# Shaping a nanobody against a TnpC homeodomain protein

The target is a transposase TnpC homeodomain domain-containing protein from Reyranella soli, possibly one domain of it: MPSDLSAQRVELDCRRAELHCRSKALKAPRRDATEAQERAFVAELDRLEVASDELEQEISDLKTRAGQPLA

The starting binder is a 123-residue nanobody: QVQLVESGGGLAKPGGSLRLSCVATGTRFSLIDRGWYRQAPGKDRELVAEIDKDGTAYYADSVKGRFTISRDDAKNAVYLQMSDLKSEDTAVYYCNIGANGGVVEDPGDTAYWGQGTRVTVSS

Predicted complex (target, then binder):
Amino acid sequence: MPSDLSAQRVELDCRRAELHCRSKALKAPRRDATEAQERAFVAELDRLEVASDELEQEISDLKTRAGQPLA
Amino acid sequence: QVQLVESGGGLAKPGGSLRLSCVATGTRFSLIDRGWYRQAPGKDRELVAEIDKDGTAYYADSVKGRFTISRDDAKNAVYLQMSDLKSEDTAVYYCNIGANGGVVEDPGDTAYWGQGTRVTVSS
Repeated sequence: MPSDLSAQRVELDCRRAELHCRSKALKAPRRDATEAQERAFVAELDRLEVASDELEQEISDLKTRAGQPLA
Repeated sequence: QVQLVESGGGLAKPGGSLRLSCVATGTRFSLIDRGWYRQAPGKDRELVAEIDKDGTAYYADSVKGRFTISRDDAKNAVYLQMSDLKSEDTAVYYCNIGANGGVVEDPGDTAYWGQGTRVTVSS
């Protein structure tokens, strides 16, 4: 079923804003961080990076359907 | 294991140009603010430029209009294009990861600093 592209765009914009907030809350570990703390930081950053890649793909797909060519 | 490697420093004449590079390995930092700091002999380390994840750049007043920060997240890299160099730009330049929110309150405390690259500007 074709969906309202305006509604899909609003949803993607909301998810982008949420991801932005999560990334800004993430702090690099301090110099004296334990190995476990460094691993936790890298793991969370990797999770955010994957989520960001997926979101950007969805935005790119939406633009293609809206007639805005990628590139 | 995260590592940062700065390069591109060297000797320049006043009015000259240099391009610094910082490549990170160990994880991707496309969602993290990136920055350049410098430390001249006998002085405190100071912020030179910062670029957020969206590409918005902030500069110290002393370098505004002469230096340009950029990032290439596909290469996990940040760059500093230095133009119209002056003797006061002589320093060791460091890149950093974790200058979050555009404000670094404890710049010496974060885990991820490179070894630095030296820039010398003299006639």

Numbering is sequential along each chain, not by an antibody scheme. The target site combines an acidic helical stretch (D46, E49, D53), a hydrophobic surface (F41, V42, L45, L48) and a basic loop (L26 to R31). At the start, the binder's CDR1 lies against the acidic and hydrophobic residues, CDR2 reaches target H20, and CDR3 follows the loop.

All structures and outcomes here come from computed predictions of the interface, not from measurements. Each mutant is compared with the parent, the best design so far, and every substitution is in the binder.

## CDR1 and the ends of CDR3

The first mutant changes G to S at position 101, G to E at 108, A to G at 111 and Y to F at 112. It is predicted to bind about as well as the parent, which stays. Binder G111 keeps the backbone hydrogen bond to target P29 but loses the packing, and F112 still rests on target P29 and F41. S101 finds no lasting partner, and E108 loses the bond to target R31. The ring at 112 may matter more than its hydroxyl.

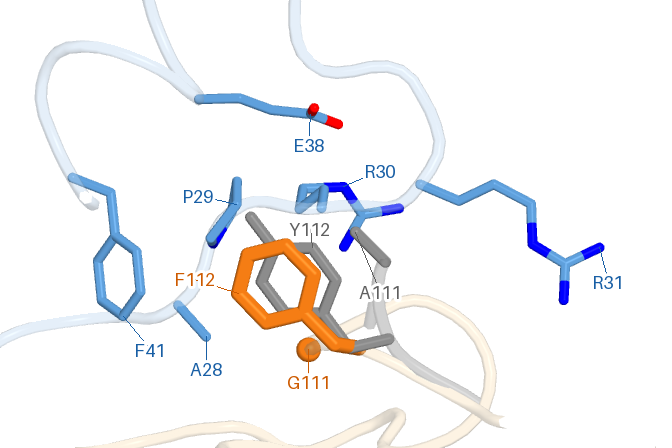
Y to F at 112 and A to G at 111 near target P29 and F41, with old side chains gray, new ones orange and target residues blue. Only one of the repeated predictions is pictured each time, with dashes for its possible hydrogen bonds; only those that persist from model to model count as bonds in the text.

Changing R to Y at position 28 and I to F at 32 gives what is expected to be a weaker binder. In the parent, R28 forms salt bridges with target E49 and D53, and I32 sits against target L45. The mutant cannot be placed reliably, so the cause is an inference: tyrosine lacks the charge, and phenylalanine may crowd the surface.

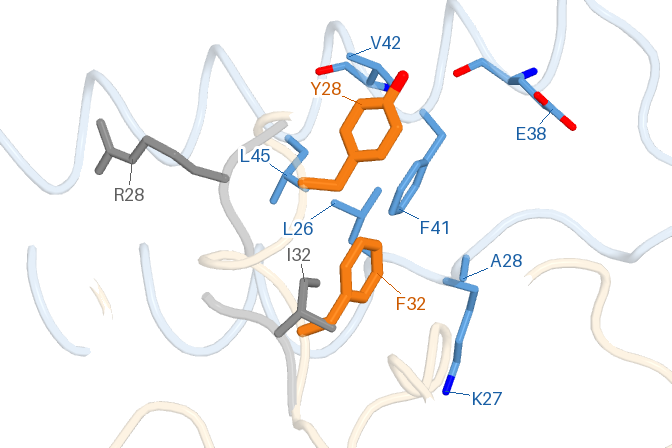
R to Y at 28 and I to F at 32, laid onto the parent's pose, with target L26, F41 and L45.

The next mutant carries R to P at position 28, K to V at 53, A to S at 99 and A to L at 111. It is predicted to bind worse, and its position on the target is uncertain. Proline cannot reproduce the salt bridges of binder R28 and may distort CDR1. The residues that meet target H20 and P29 also change, so the blame cannot be assigned.

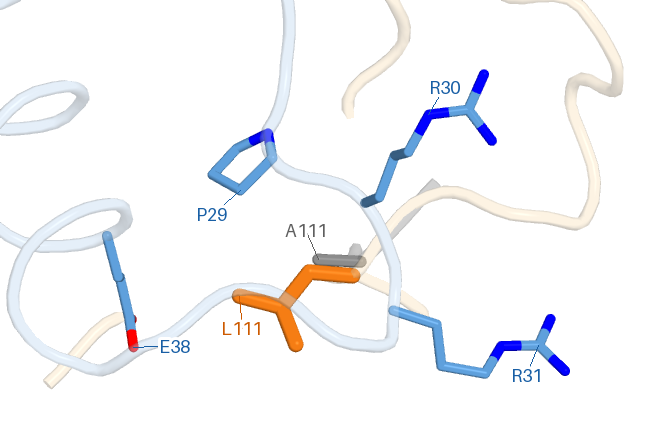
A to L at 111 beside target P29, R30, R31 and E38.

With A to D at position 99 and A to L at 111, the nanobody is predicted to bind better and becomes the parent. Binder A99 has no stable contact, whereas D99 lies against target K27, hydrogen-bonds to the backbone of target A28 and forms a salt bridge with target R30. An acid suits this basic loop. Binder L111 keeps alanine's contacts with target P29 and extends to target E38. These gains apparently outweigh the loss of bonds to target K24 and L26. Leucine at 111 also appears in the previous mutant, so one poor combination does not rule out each of its parts.

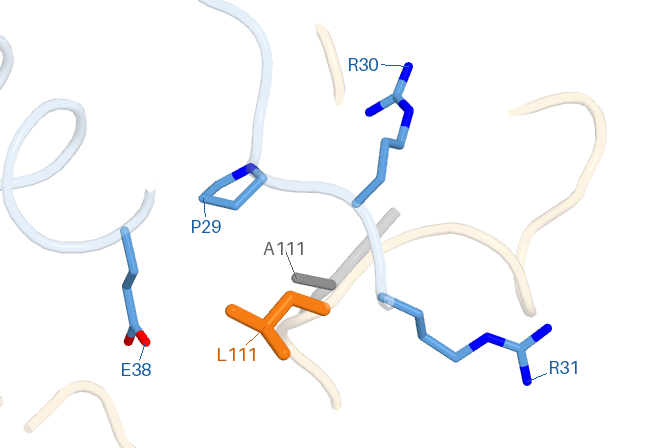
A to L at 111, with target P29 to R31 and E38.

## Charged contacts on the helix and loop

Substituting R to K at position 28 and T to D at 110 yields a mutant predicted to bind far worse. No dependable arrangement of the complex emerges. Lysine keeps the charge but may not span target E49 and D53 as arginine's broad tip does. Binder T110, which rests on target R30, changes too, so either substitution could be responsible.

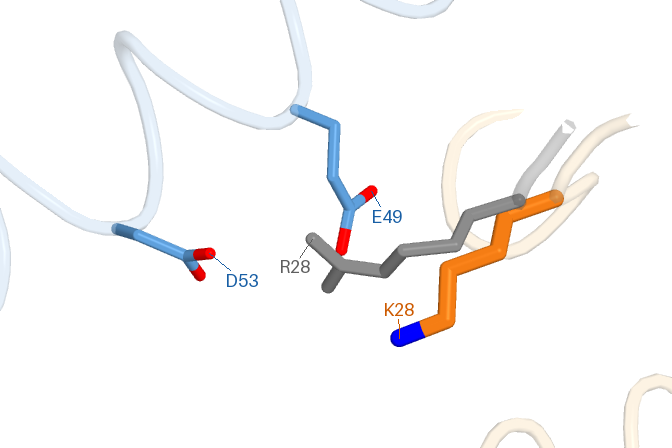
R to K at 28 opposite target E49 and D53.

A mutant with R to G at position 28 and I to L at 97 is expected to be a much weaker binder. Its placement is again unresolved. Binder I97 only grazes target A28 in the parent, so the likelier cause is glycine, which removes the salt-bridging side chain and may loosen CDR1.

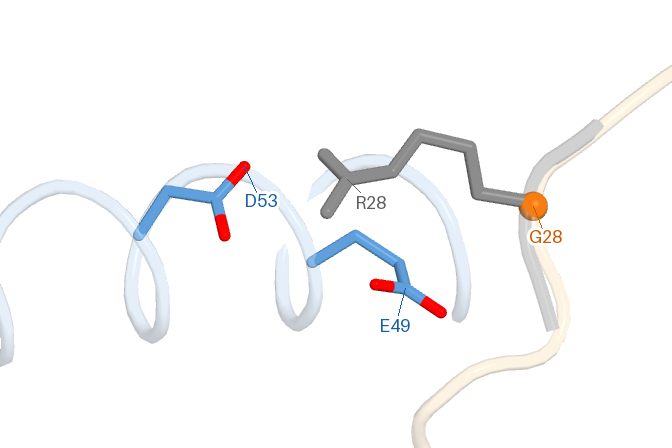
R to G at 28, with target E49 and D53.

Next come D to W at position 99, G to Q at 101, D to G at 109 and T to L at 110. The result is predicted to bind worse. Binder W99 lies on target K27 and A28, but neither it nor G109 can keep a salt bridge to target R30. L110 only skims the loop, and Q101 remains marginal. Binder D106 picks up target R30, apparently without making up for the lost acids.

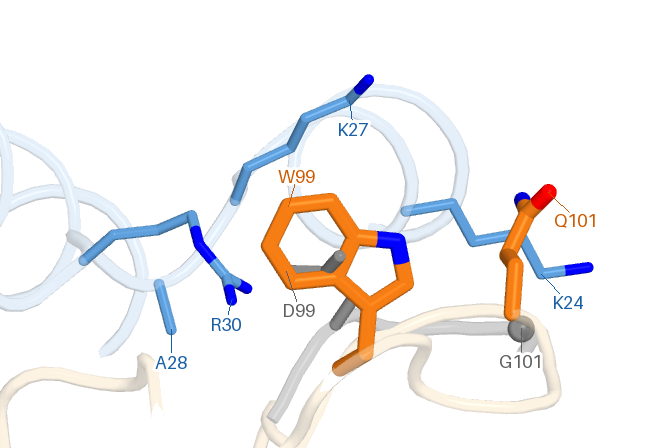
D to W at 99 and G to Q at 101 near target K24, K27, A28 and R30.

The pair G to D at position 108 and T to Y at 110 is expected to make a stronger binder, and both are carried forward. Binder Y110 keeps the contact with target R30 and spreads onto target A28. D108 makes the same backbone bond to target R31 as glycine, though its charge may suit the basic surroundings. Binder I97 also now meets target F41. Broader packing is a plausible explanation.

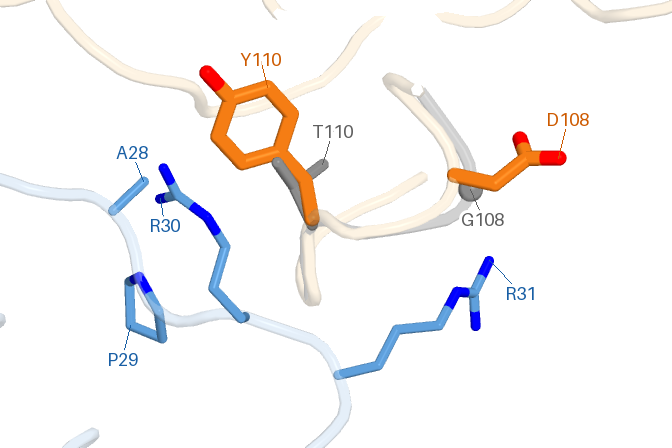
T to Y at 110 and G to D at 108 along target A28 to R31.

## The helical face and its neighbors

This mutant has R to S at position 28, F to V at 29, L to F at 31 and R to M at 34. It is predicted to bind worse than the new parent. Binder S28 hydrogen-bonds to target E49 but forms no salt bridges, and the smaller V29 loses hold of target L45. F31 adds contact with target S23 while losing a backbone bond to target E49. Position 34 has no steady partner either way. The losses at 28 and 29 probably dominate.

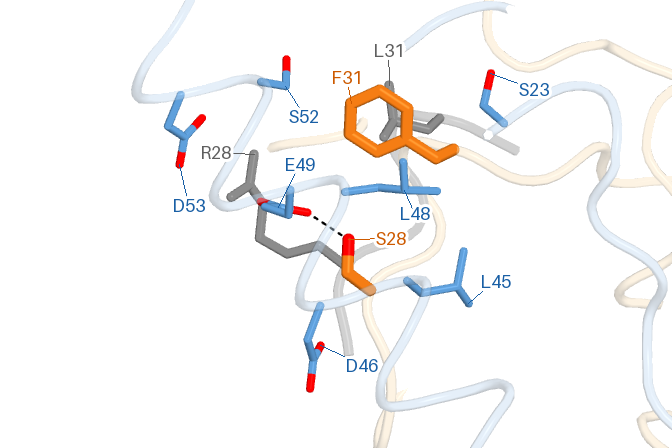
L to F at 31 and R to S at 28 near target S23, L48, E49 and D53.

Combining R to S at position 28, F to I at 29, S to R at 30 and L to F at 31 gives an expected weaker binder. Binder R30 takes over a salt bridge to target D53 and hydrogen-bonds to target S52, but S28 hardly reaches the helix and I29 loses target L45. Moving the positive charge along CDR1 does not seem to compensate in this combination.

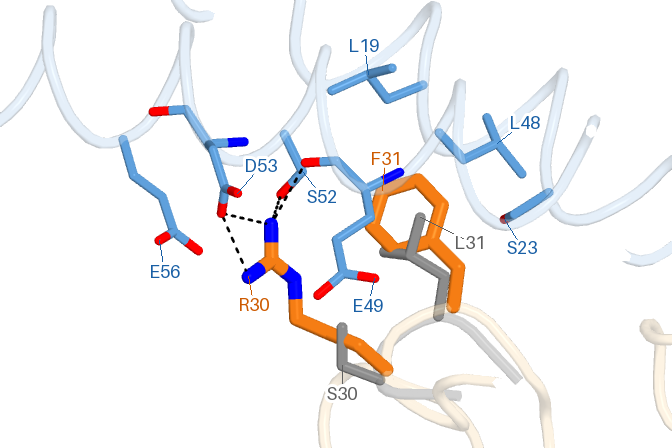
L to F at 31 and S to R at 30 near target S23, E49, S52 and D53.

With N to L at position 100 and Y to S at 112, the mutant is predicted to bind worse. Binder L100 trades a hydrogen bond to the backbone of target S23 for hydrophobic contact with target L26 and F41. S112 lacks the ring that covers target P29 and F41. The unchanged binder D99 also loses its grip on the loop, suggesting that substitutions can unsettle other parts of CDR3.

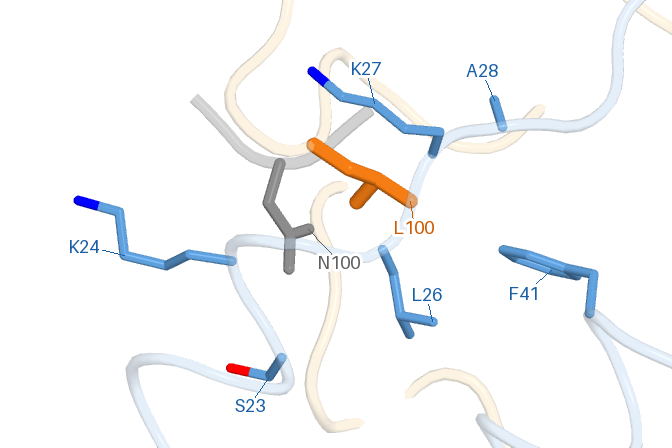
N to L at 100 among target S23, K24, L26 and F41.

The following mutant brings L to F at position 31, K to I at 53, V to G at 103 and V to P at 104. It is expected to be a stronger binder and becomes the parent. Binder F31 reaches target S23 while still covering target L48, E49 and S52. I53 stays on target H20, P104 gains contact with target R30, and G103 has no stable partner. Binder I32 shifts from target L45 to target L26 and F41. Added packing and a reshaped CDR3 may both help, but F31 also occurs in two rejected mutants and cannot be credited alone.

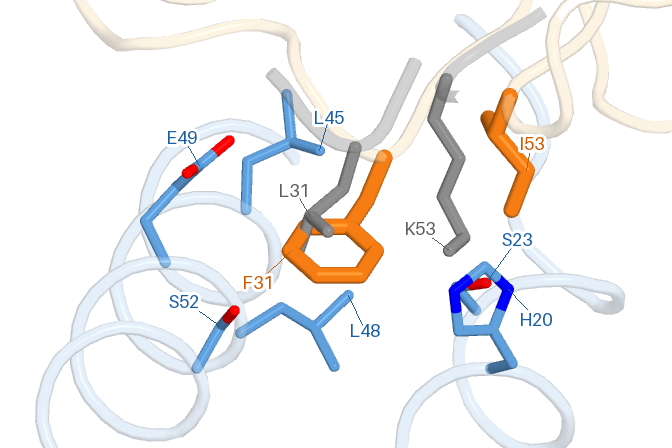
L to F at 31 and K to I at 53 near target H20, S23, L48 and S52.

## Around target P29, E49 and F41

Changing I to K at position 53, D to Y at 99, P to V at 104 and L to A at 111 leaves a mutant predicted to bind far worse. It has no trustworthy modelled position. Tyrosine cannot replace the salt bridge from binder D99 to target R30, and alanine is probably too short to match leucine's reach across target P29, R30, R31 and E38. The changes at 53 and 104 may contribute as well.

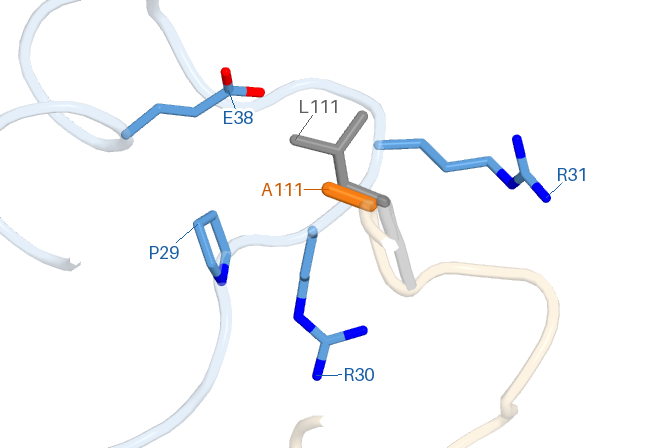
L to A at 111 beside target P29, R30, R31 and E38.

The mutant with S to R at position 30 and D to L at 33 is expected to be a weaker binder. Binder S30 hydrogen-bonds to target E49 through backbone and side chain, and arginine exchanges these for a salt bridge to that residue and a bond to target S52. Position 33 has no lasting target contact before or after. Serine may simply fit better, although L33 could affect the nanobody's own structure.

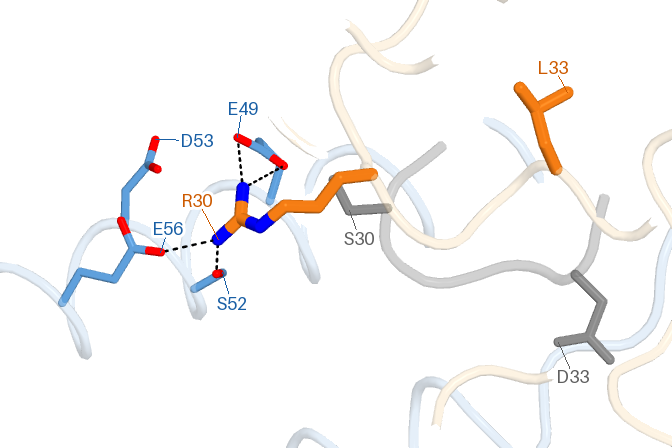
S to R at 30 and D to L at 33, with target E49, S52, D53 and E56.

Another mutant makes R to H at position 28, G to I at 98, D to T at 99 and L to F at 111. It is predicted to bind worse. Binder H28 and T99 keep their packing but lose their salt bridges, and I98 only brushes target A28. F111 reaches target A33 in place of target R31. The lost charge pairs are a likely cause, even though binder D109 gains one with target R30.

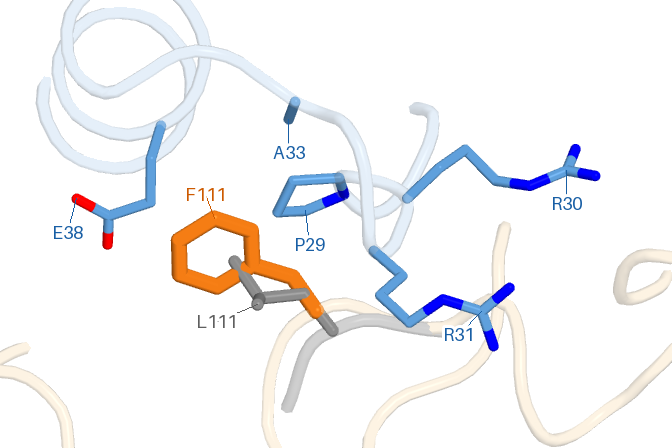
L to F at 111 near target P29, R30, A33 and E38.

Substituting F to H at position 29, I to V at 32, I to A at 97 and G to M at 98 is expected to give a much weaker binder. The complex cannot be modelled with confidence. In the parent, F29 covers target L45, I32 meets target L26 and F41, and I97 also leans on target F41. Smaller or more polar side chains plausibly hollow out this hydrophobic cluster, while methionine may strain the loop.

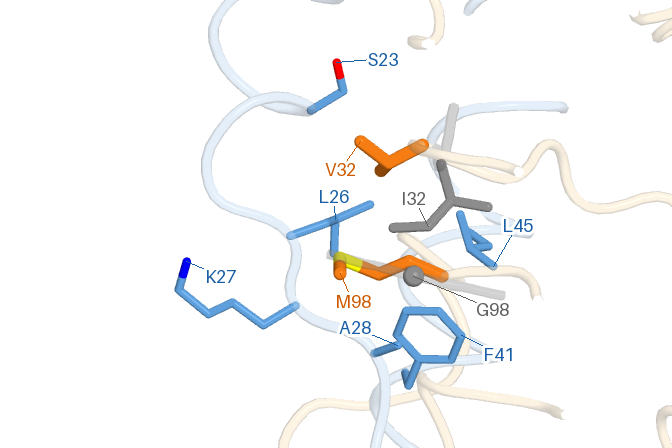
I to V at 32 and G to M at 98, laid onto the parent's pose, with target L26, A28, F41 and L45.

## The whole interface

The best design overall is the last parent: QVQLVESGGGLAKPGGSLRLSCVATGTRFSFIDRGWYRQAPGKDRELVAEIDIDGTAYYADSVKGRFTISRDDAKNAVYLQMSDLKSEDTAVYYCNIGDNGGGPEDPDDYLYWGQGTRVTVSS

It carries L to F at position 31, K to I at 53, A to D at 99, V to G at 103, V to P at 104, G to D at 108, T to Y at 110 and A to L at 111. It is predicted to bind far better than the start, with moderate confidence in the modelled interface.

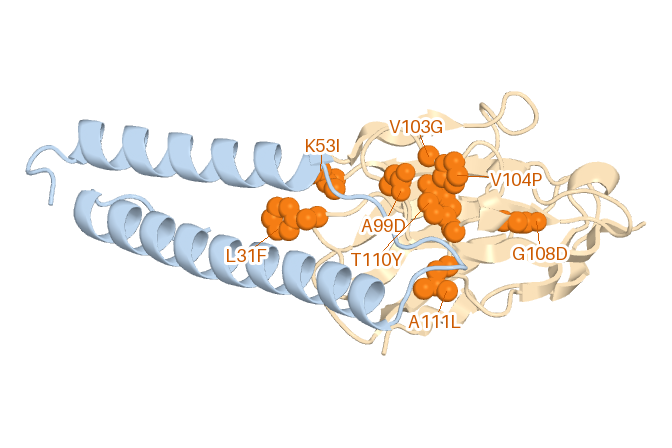
The final complex, with the target pale blue, the binder pale orange and side chains that differ from the start as orange spheres.

The predictions favor a binder that matches both charged regions and fills the hydrophobic surface. Against target E49 and D53, that means arginine at binder position 28 and a small hydrogen-bonding serine at 30. Along the basic loop, they favor aspartate at 99, tyrosine at 110 and leucine at 111, with backbone bonds from 109 and 111. Binder F29, F31, I32, I97 and an aromatic ring at 112 supply the packing around target F41, L45 and L48.

Because substitutions always come in groups here, these preferences are inferences. Still, every mutant that replaces binder R28 or D99 is predicted to bind worse. The predictions also argue against arginine at 30, giving up phenylalanine at 29 or the ring at 112, and trimming the side chains that cover target F41.